Replacements in a minibinder against cellulose synthase

The starting design was a 63-residue minibinder directed at cellulose synthase from Sphaerotilaceae. No experiments were involved: every structure and binding effect here is a computational prediction.

Target sequence: MKRPTSDHDYHQQHQCSRQWRPFLLCLGQELAERLGPDGARALMRRLGGAMSRERPLPALELLPDLEAAMNTLWSDMDWGWVELQDTGDALRIVHHCAPLDAAFGVSARAWSGALLEGAYEQWLKAAGAGERLRVRQMPGSSNSPDTTLVFVLTS

Starting binder: SSEAMQVFLGIFRVQDRIYIARRQLERERASGDSPASRERIAELLREIAELQEELAELERKAQ

The two are predicted to dock like this:
């Protein structure tokens, strides 16, 4: 491994287990090649949904409690943390320090965020969002060193 | 914003208002018994009942 050039570079290089990273990088390349970006996105959404079905949230009445429950699960997986924002017209979902670039490579940014779309969509559907509402990643949301991704629950 | 979105967010907003009103009710009941306190308690109970009706309507729309 090349010596990192900063503390941020070091942390980014270690966001994914060395045991799994070579496999996940190769898997991501195969998925993109075989399915194209739209197919890879569709698969990621299904996988994210499945991950959240295996880790359901309790029934919660308040948005801050829902956020806290999600963050307990993300912390247990070492997948960063989330901030839920009621903007008046939408629910904004800001995910900090996701390990997706470390796992699938920066070239996978076109489709890898769909995993979190699926994960959040499953949890929010179970929390009462219904089938008409979808989670979609906002454009340009993952170019920062801190790997923050922004999604919105929308029709 | 869509009606589905406003129903979903509305449920969380109304539940938050009920939570706040219930906390206020707890404080009033703990503060002693007076005619003014009884009136504030009655007002809070009416507010909670109205919010519970609004919540039930939103929950019907969400189904």
């Amino acid at each position: 491994m090349k010596r990192p050039t900063s503390d941020h570079d070091y942390h980014q290089q270690h966001q994914c287990s060395r045991q799994w990273r070579p496999f996940l990088l190769c898997l991501g390349q195969e998925l993109a090649e075989r399915l194209g970006p739209d197919g890879a996105r569709a698969l990621m959404r299904r996988l994210g949904g499945a991950m959240s079905r295996e880790r359901p949230l309790p029934a919660l009445e308040l948005l801050p409690d829902l956020e806290a429950a999600m963050n307990t699960l993300w912390s247990d997986m070492d997948w960063g943390w989330v901030e839920l924002q009621d903007t008046g017209d939408a629910l904004r979902i800001v995910h900090h320090c996701a390990p997706l670039d470390a796992a699938f490579g920066v070239s996978a940014r076109a489709w890898s965020g769909a995993l979190l779309e699926g994960a959040y969509e499953q949890w929010l559907k179970a929390a009462g969002a219904g089938e008409r509402l979808r989670v979609r990643q906002m454009p340009g949301s993952s170019n920062s060193p801190d790997t923050t991704l922004v999604f919105v629950l929308t029709s | 914003s869509s009606e589905a979105m406003q129903v979903f967010l509305g449920i969380f907003r109304v539940q938050d208002r009920i939570y706040i009103a219930r906390r206020q009710l707890e404080r009033e009941r703990a503060s002693g018994d007076s005619p003014a306190s009884r009136e504030r308690i009655a007002e809070l109970l009416r507010e909670i009942a109205e919010l519970q009706e609004e919540l039930a309507e939103l929950e019907r729309k969400a189904q």

The binder lay with its first helix against the target. Its A4, M5, F8 and L9 covered a largely nonpolar patch that included target A90, L91, A129, L133 and L153. Further along, binder F12, Q15 and Y19 met the target's E61–L63 stretch. Binder Q6 and R13 hydrogen-bonded to the backbone of target G88, and R13 formed a salt bridge with target D86. All replacements below were made in the binder.

Mutant 1. In silico, the affinity of R13K+D16N fell far below that of the running best, the starting design. No reliable pose emerged. Lysine kept the charge but lacked arginine's branched guanidinium, which may have been needed to reach target D86 and G88 together. Binder D16 had only grazed target L62.

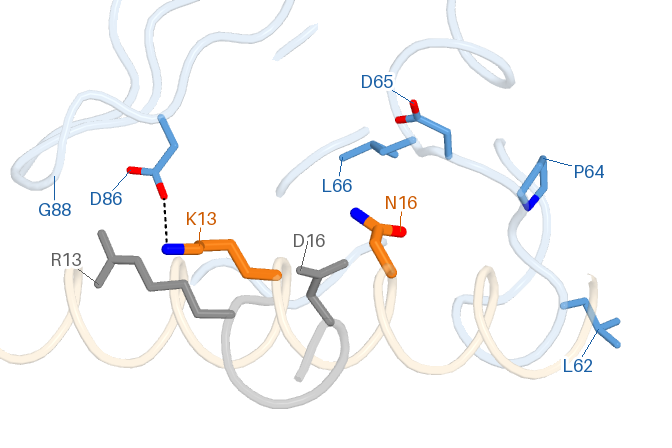
R13K+D16N near target L62, D86 and G88, with old side chains gray, new ones orange and target residues blue. The close-ups each come from a single predicted structure, whose polar contacts are dashed; the text counts only contacts that most of the models share.

Mutant 2. For R13L+Q15S, the predicted call was much weaker binding, with no dependable placement. Leucine could make neither of R13's polar links to target D86 and G88, and serine offered less reach than Q15 toward target E61.

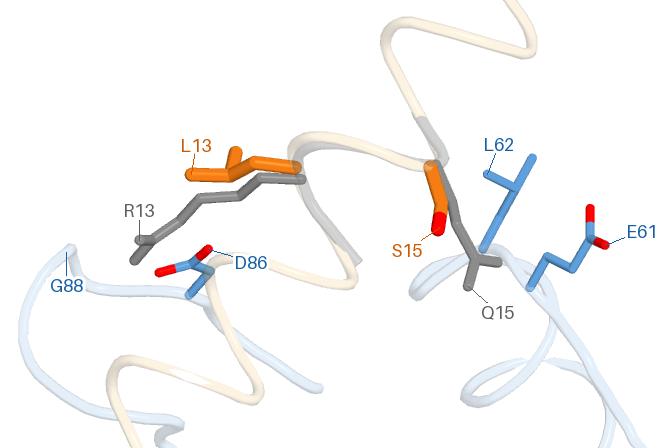
R13L+Q15S laid onto the earlier pose, near target E61, L62, D86 and G88.

Mutant 3. I read F12A+Y19Q as a large loss for predicted binding. The complex could not be modelled with confidence. Two aromatic rings went at once, F12 from target E61, L62 and L63, and Y19 from target L62, probably leaving those leucines poorly covered.

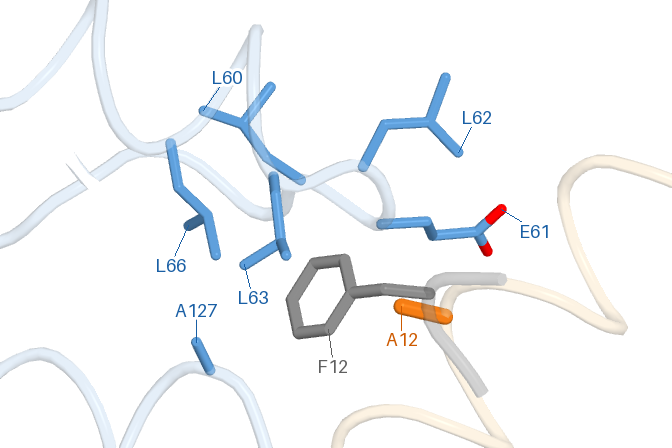
F12A beside target E61, L62 and L63.

Mutant 4. Relative to the running best, S2M+L9A made the modelled interaction far weaker and left the pose uncertain. Binder S2 had hardly reached the target, whereas L9 had rested against target D86, A90 and L91. A gap left by the smaller alanine seemed the likelier cause.

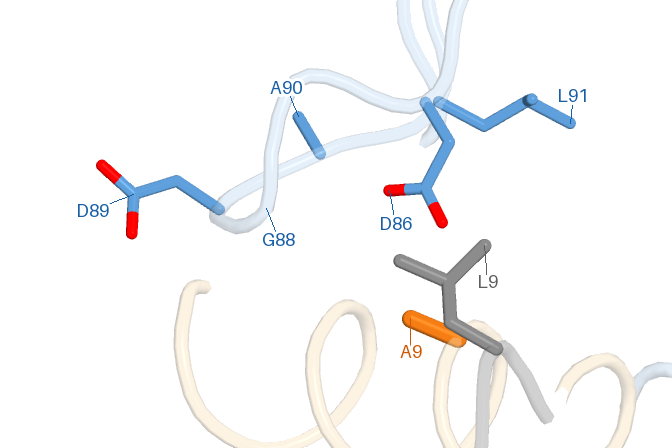
L9A beside target D86, A90 and L91.

Mutant 5. The computed affinity of F8L+Q15M declined sharply, and no trustworthy pose was found. Binder F8 had lain across target G128, A129, L133 and L153, where a flat ring may fit better than branched leucine. Methionine also removed the amide beside target E61, so the blame could not be divided.

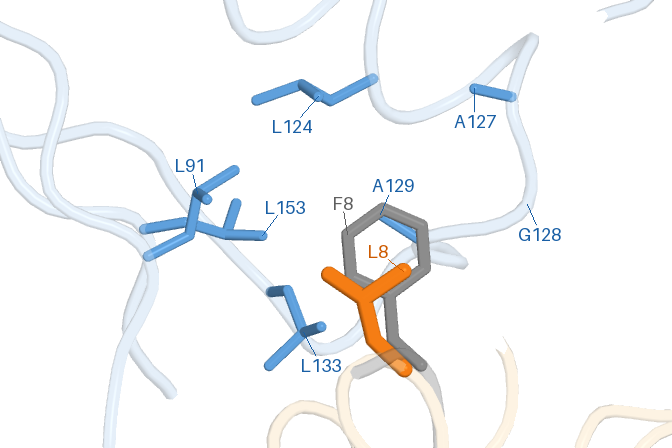
F8L laid onto the earlier pose, near target G128, A129, L133 and L153.

Mutant 6. The prediction for A4E+D16S was enhanced binding, and this became the running best. Binder A4 had touched only target L133. Glutamate kept that contact, extended to target G130 and R132, and formed a salt bridge with R132, a plausible source of the gain. S16, like the aspartate before it, only brushed target L62, though removing a charge there may also have mattered.

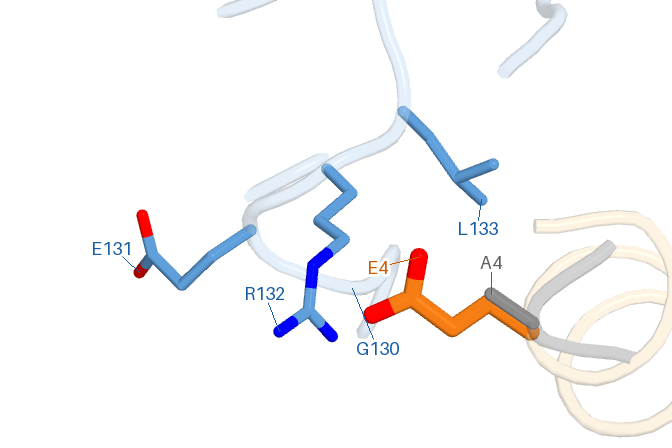
A4E beside target G130, R132 and L133.

Mutant 7. To my reading, E4K+M5W was a heavy loss for predicted binding. It gave no credible pose. Lysine put a positive charge where E4 had paired with target R132. Tryptophan may have been too bulky for the space M5 occupied among target A90, L133, L153 and T154.

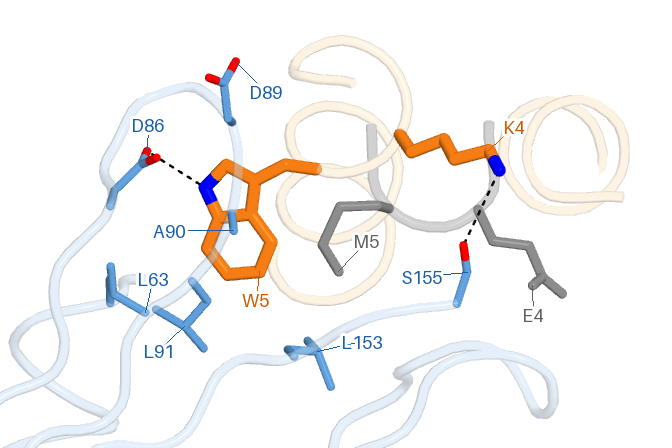
E4K+M5W with target A90, L91 and L153.

Mutant 8. Against the running best, F8Q+Y19L weakened the computed interaction greatly, and the binder could not be reliably placed. Glutamine brought a polar amide to the nonpolar site F8 had filled at target L124, G128, A129 and L153. Binder position 19 also lost its ring beside target L62. Both replacements tried at position 8 had removed the ring, which suggested that it mattered.

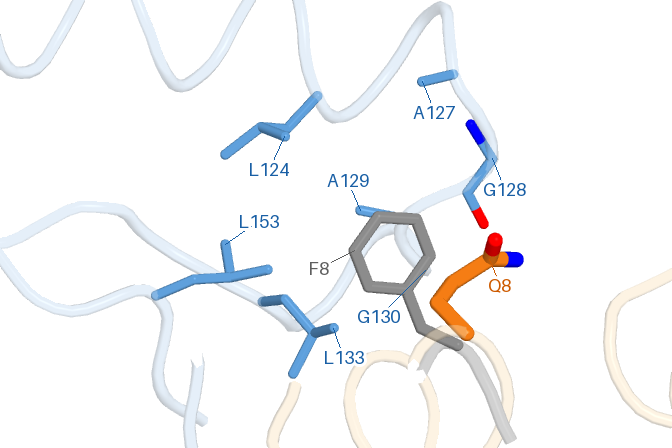
F8Q laid onto the earlier pose, near target L124, G128, A129 and L153.

Mutant 9. In silico, the affinity of S2H+E4Y declined relative to the running best. Tyrosine still lay against target R132 and L133 and hydrogen-bonded to R132, but the salt bridge and the target G130 contact were gone. H2 found no lasting partner. New contacts from binder S1 to target S155 and binder F12 to target L66 apparently did not compensate.

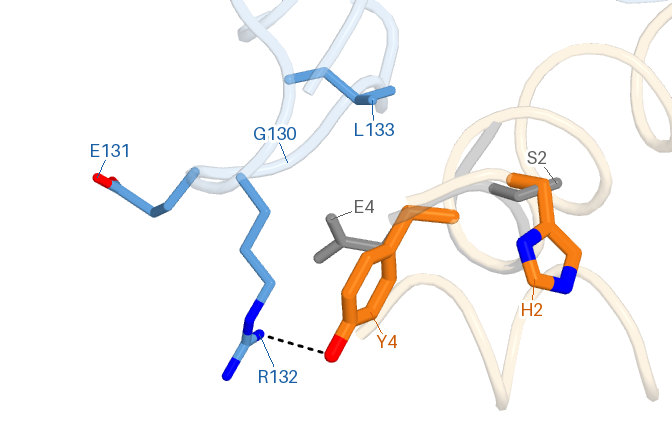
S2H+E4Y with target G130, R132 and L133.

Mutant 10. For M5V+F12N, the predicted call was severely reduced binding, without a convincing pose. Valine had less reach than M5 toward target L133 and L153, while asparagine replaced the ring against target L62 and L63 with a small polar group. Either could have loosened the nonpolar packing.

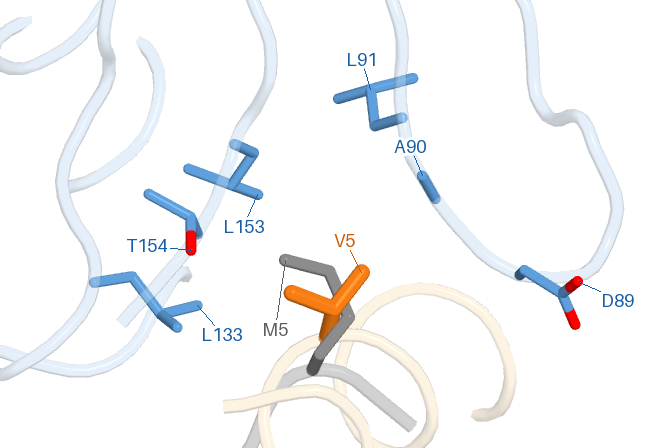
M5V beside target A90, L133, L153 and T154.

Mutant 11. I took F12W+Q15R as essentially a non-event for predicted binding, and did not carry it forward. Tryptophan kept the contacts with target E61, L62 and L63 and added L60 and L66, but binder L9 lost touch with target L91. R15 lay against target E61 without a salt bridge. There seemed to be room for a larger ring at position 12, with no evident reward.

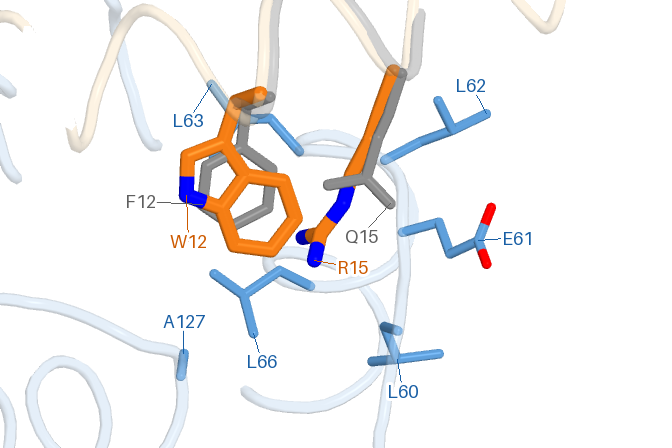
F12W+Q15R beside target L60, E61, L62, L63 and L66.

Mutant 12. E4T+Q15Y left the modelled interaction about as strong as in the running best, which stayed in place. Threonine touched only target L133, giving up the salt bridge, and Y15 still met target E61. Elsewhere, binder S1, F8 and F12 gained contacts with target S155, L133 and L66, respectively. These may have offset the loss; in any case, the bridge was dispensable in this combination.

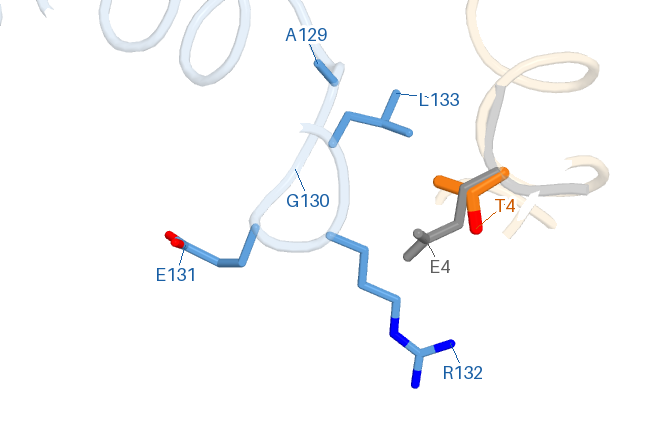
E4T beside target G130, R132 and L133.

Mutant 13. The computed affinity of L9P+Q15I dropped steeply, and the pose was unresolved. Proline lacks a backbone NH and probably distorted the helix, besides removing the leucine that met target D86, A90 and L91. Isoleucine added a nonpolar side chain near target E61.

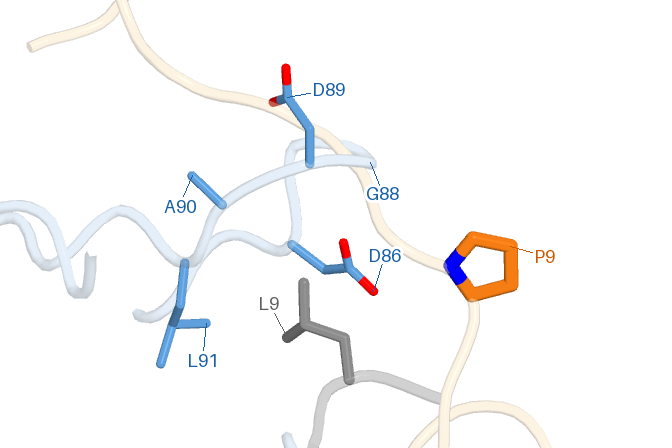
L9P laid onto the earlier pose, near target D86, A90 and L91.

Mutant 14. The prediction for M5I+F12Y was enhanced binding, making it the new running best. Isoleucine held target L133 and L153 but let go of A90 and T154, while tyrosine kept the contacts with target E61, L62 and L63. Hydrogen bonds appeared from binder Q15 to the target E61 backbone and from the binder S1 backbone to target S155. The helix may have seated better, though neither replacement could be credited alone.

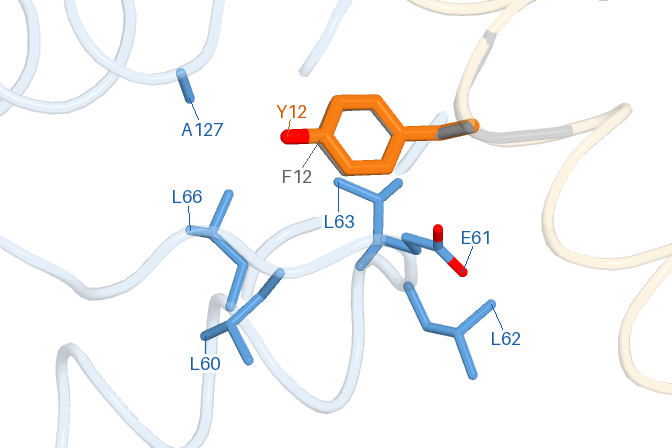
F12Y beside target E61, L62 and L63.

Mutant 15. As I saw it, R13Q+Q15M was a large loss for predicted binding. Q13 hydrogen-bonded to target D86 but lost the salt bridge and the bond to target G88. M15 still touched target E61 without bonding to its backbone. Every mutant lacking R13 had now fared badly, consistent with a need for both its charge and its shape, although each carried a second replacement.

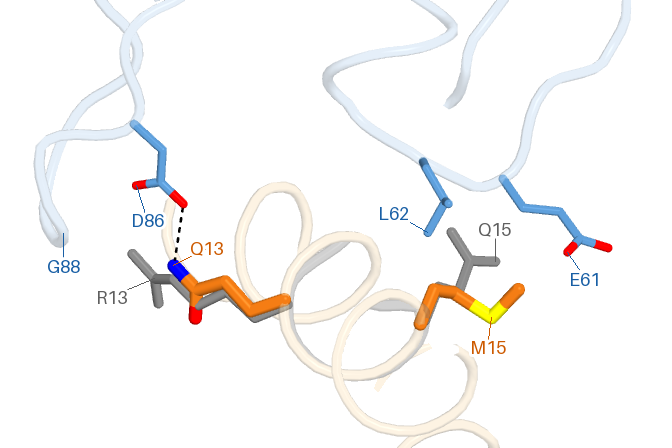
R13Q+Q15M near target E61, D86 and G88.

Mutant 16. Relative to the running best, S1G+Q15H made the modelled interaction stronger, and both replacements were kept. G1 lost the hydrogen bond to target S155, and H15 stayed against target E61 without the backbone bond. The only addition was renewed contact between binder E4 and target G130, so the contacts did not readily explain the gain.

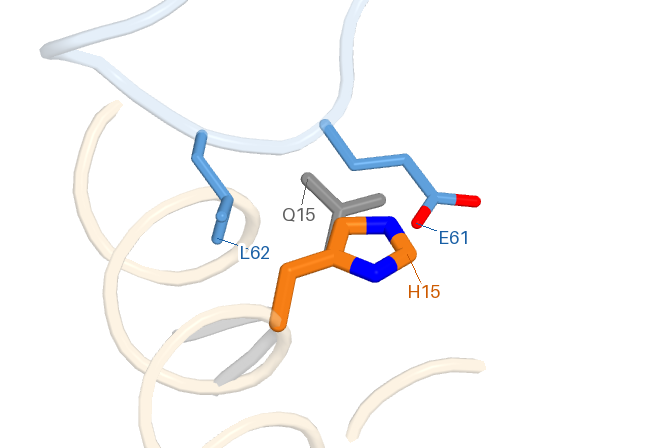
Q15H beside target E61 and L62.

Mutant 17. In silico, the affinity of Q6N+L9H fell far short of the running best, with no secure pose. Asparagine, one carbon shorter than Q6, may have failed to reach the target G88 backbone. Histidine placed a polar ring where leucine had met target A90 and L91.

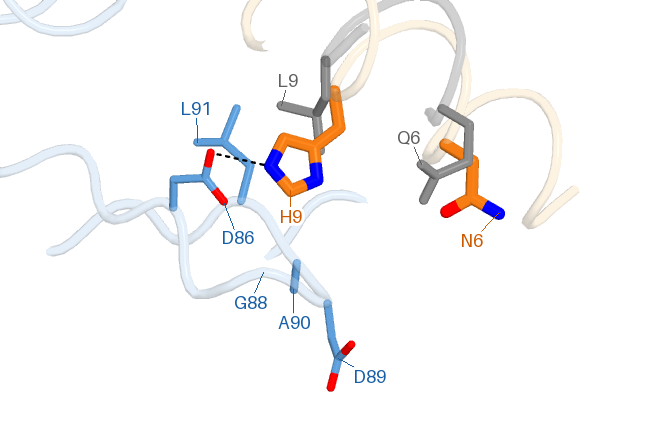
Q6N+L9H near target D86, G88, A90 and L91.

Mutant 18. For I5V+L9W, the predicted call was greatly reduced binding. V5 kept target L133 and L153 and added T154. W9 traded target A90 for L63, kept L91 and hydrogen-bonded to D86, while binder F8 and Y12 gained target L133 and L66, respectively. However, binder Q6 lost its bond to target G88, and binder E4 left target G130 and L133. The bulky indole may have displaced the helix.

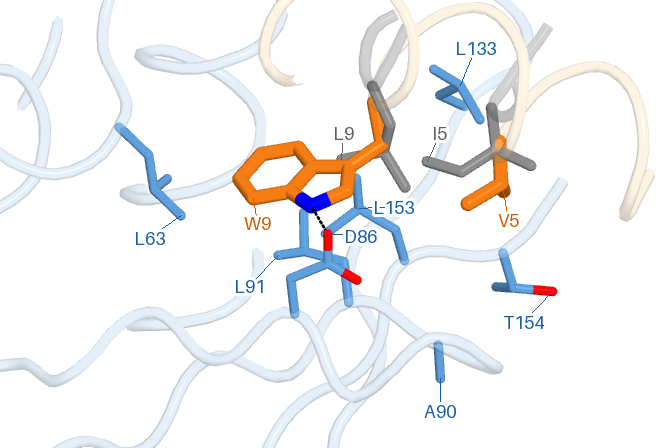
I5V+L9W near target L63, D86, L91, L133 and L153.

The overall best was mutant 16, which carried S1G+A4E+M5I+F12Y+Q15H+D16S. It had a confidently modelled interface and was predicted to bind far better than the start. In this model, binder E4 hydrogen-bonded to the backbone of target R132 instead of forming a salt bridge.

Final binder: GSEEIQVFLGIYRVHSRIYIARRQLERERASGDSPASRERIAELLREIAELQEELAELERKAQ

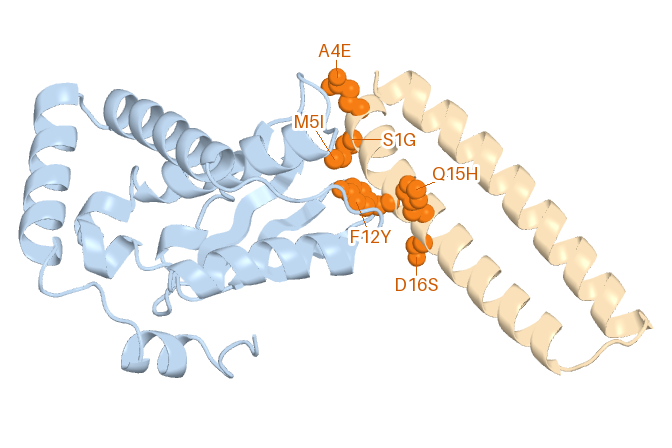
The final complex, with the target pale blue, the binder pale orange and side chains that differ from the start as orange spheres.

Because replacements came in pairs, preferences at single positions remain inferences. The predictions favored a nonpolar core on the binder's first helix: isoleucine at 5 against target L133 and L153, phenylalanine at 8 over target L124, G128, A129 and L153, leucine at 9 against target A90 and L91, and an aromatic ring at 12 against target E61–L63, with tyrosine in the best design. Around that core, they favored binder R13 for target D86 and G88, binder Q6 for the G88 backbone, binder E4 beside target R132 and binder Y19 on target L62. Position 15, next to target E61, accommodated glutamine, arginine, tyrosine or histidine.

The predictions argued against mutants that removed the ring at binder position 8 or 12, replaced L9 or R13, put valine or tryptophan at 5, or placed lysine at 4. Extra contacts alone did not reliably improve predicted binding.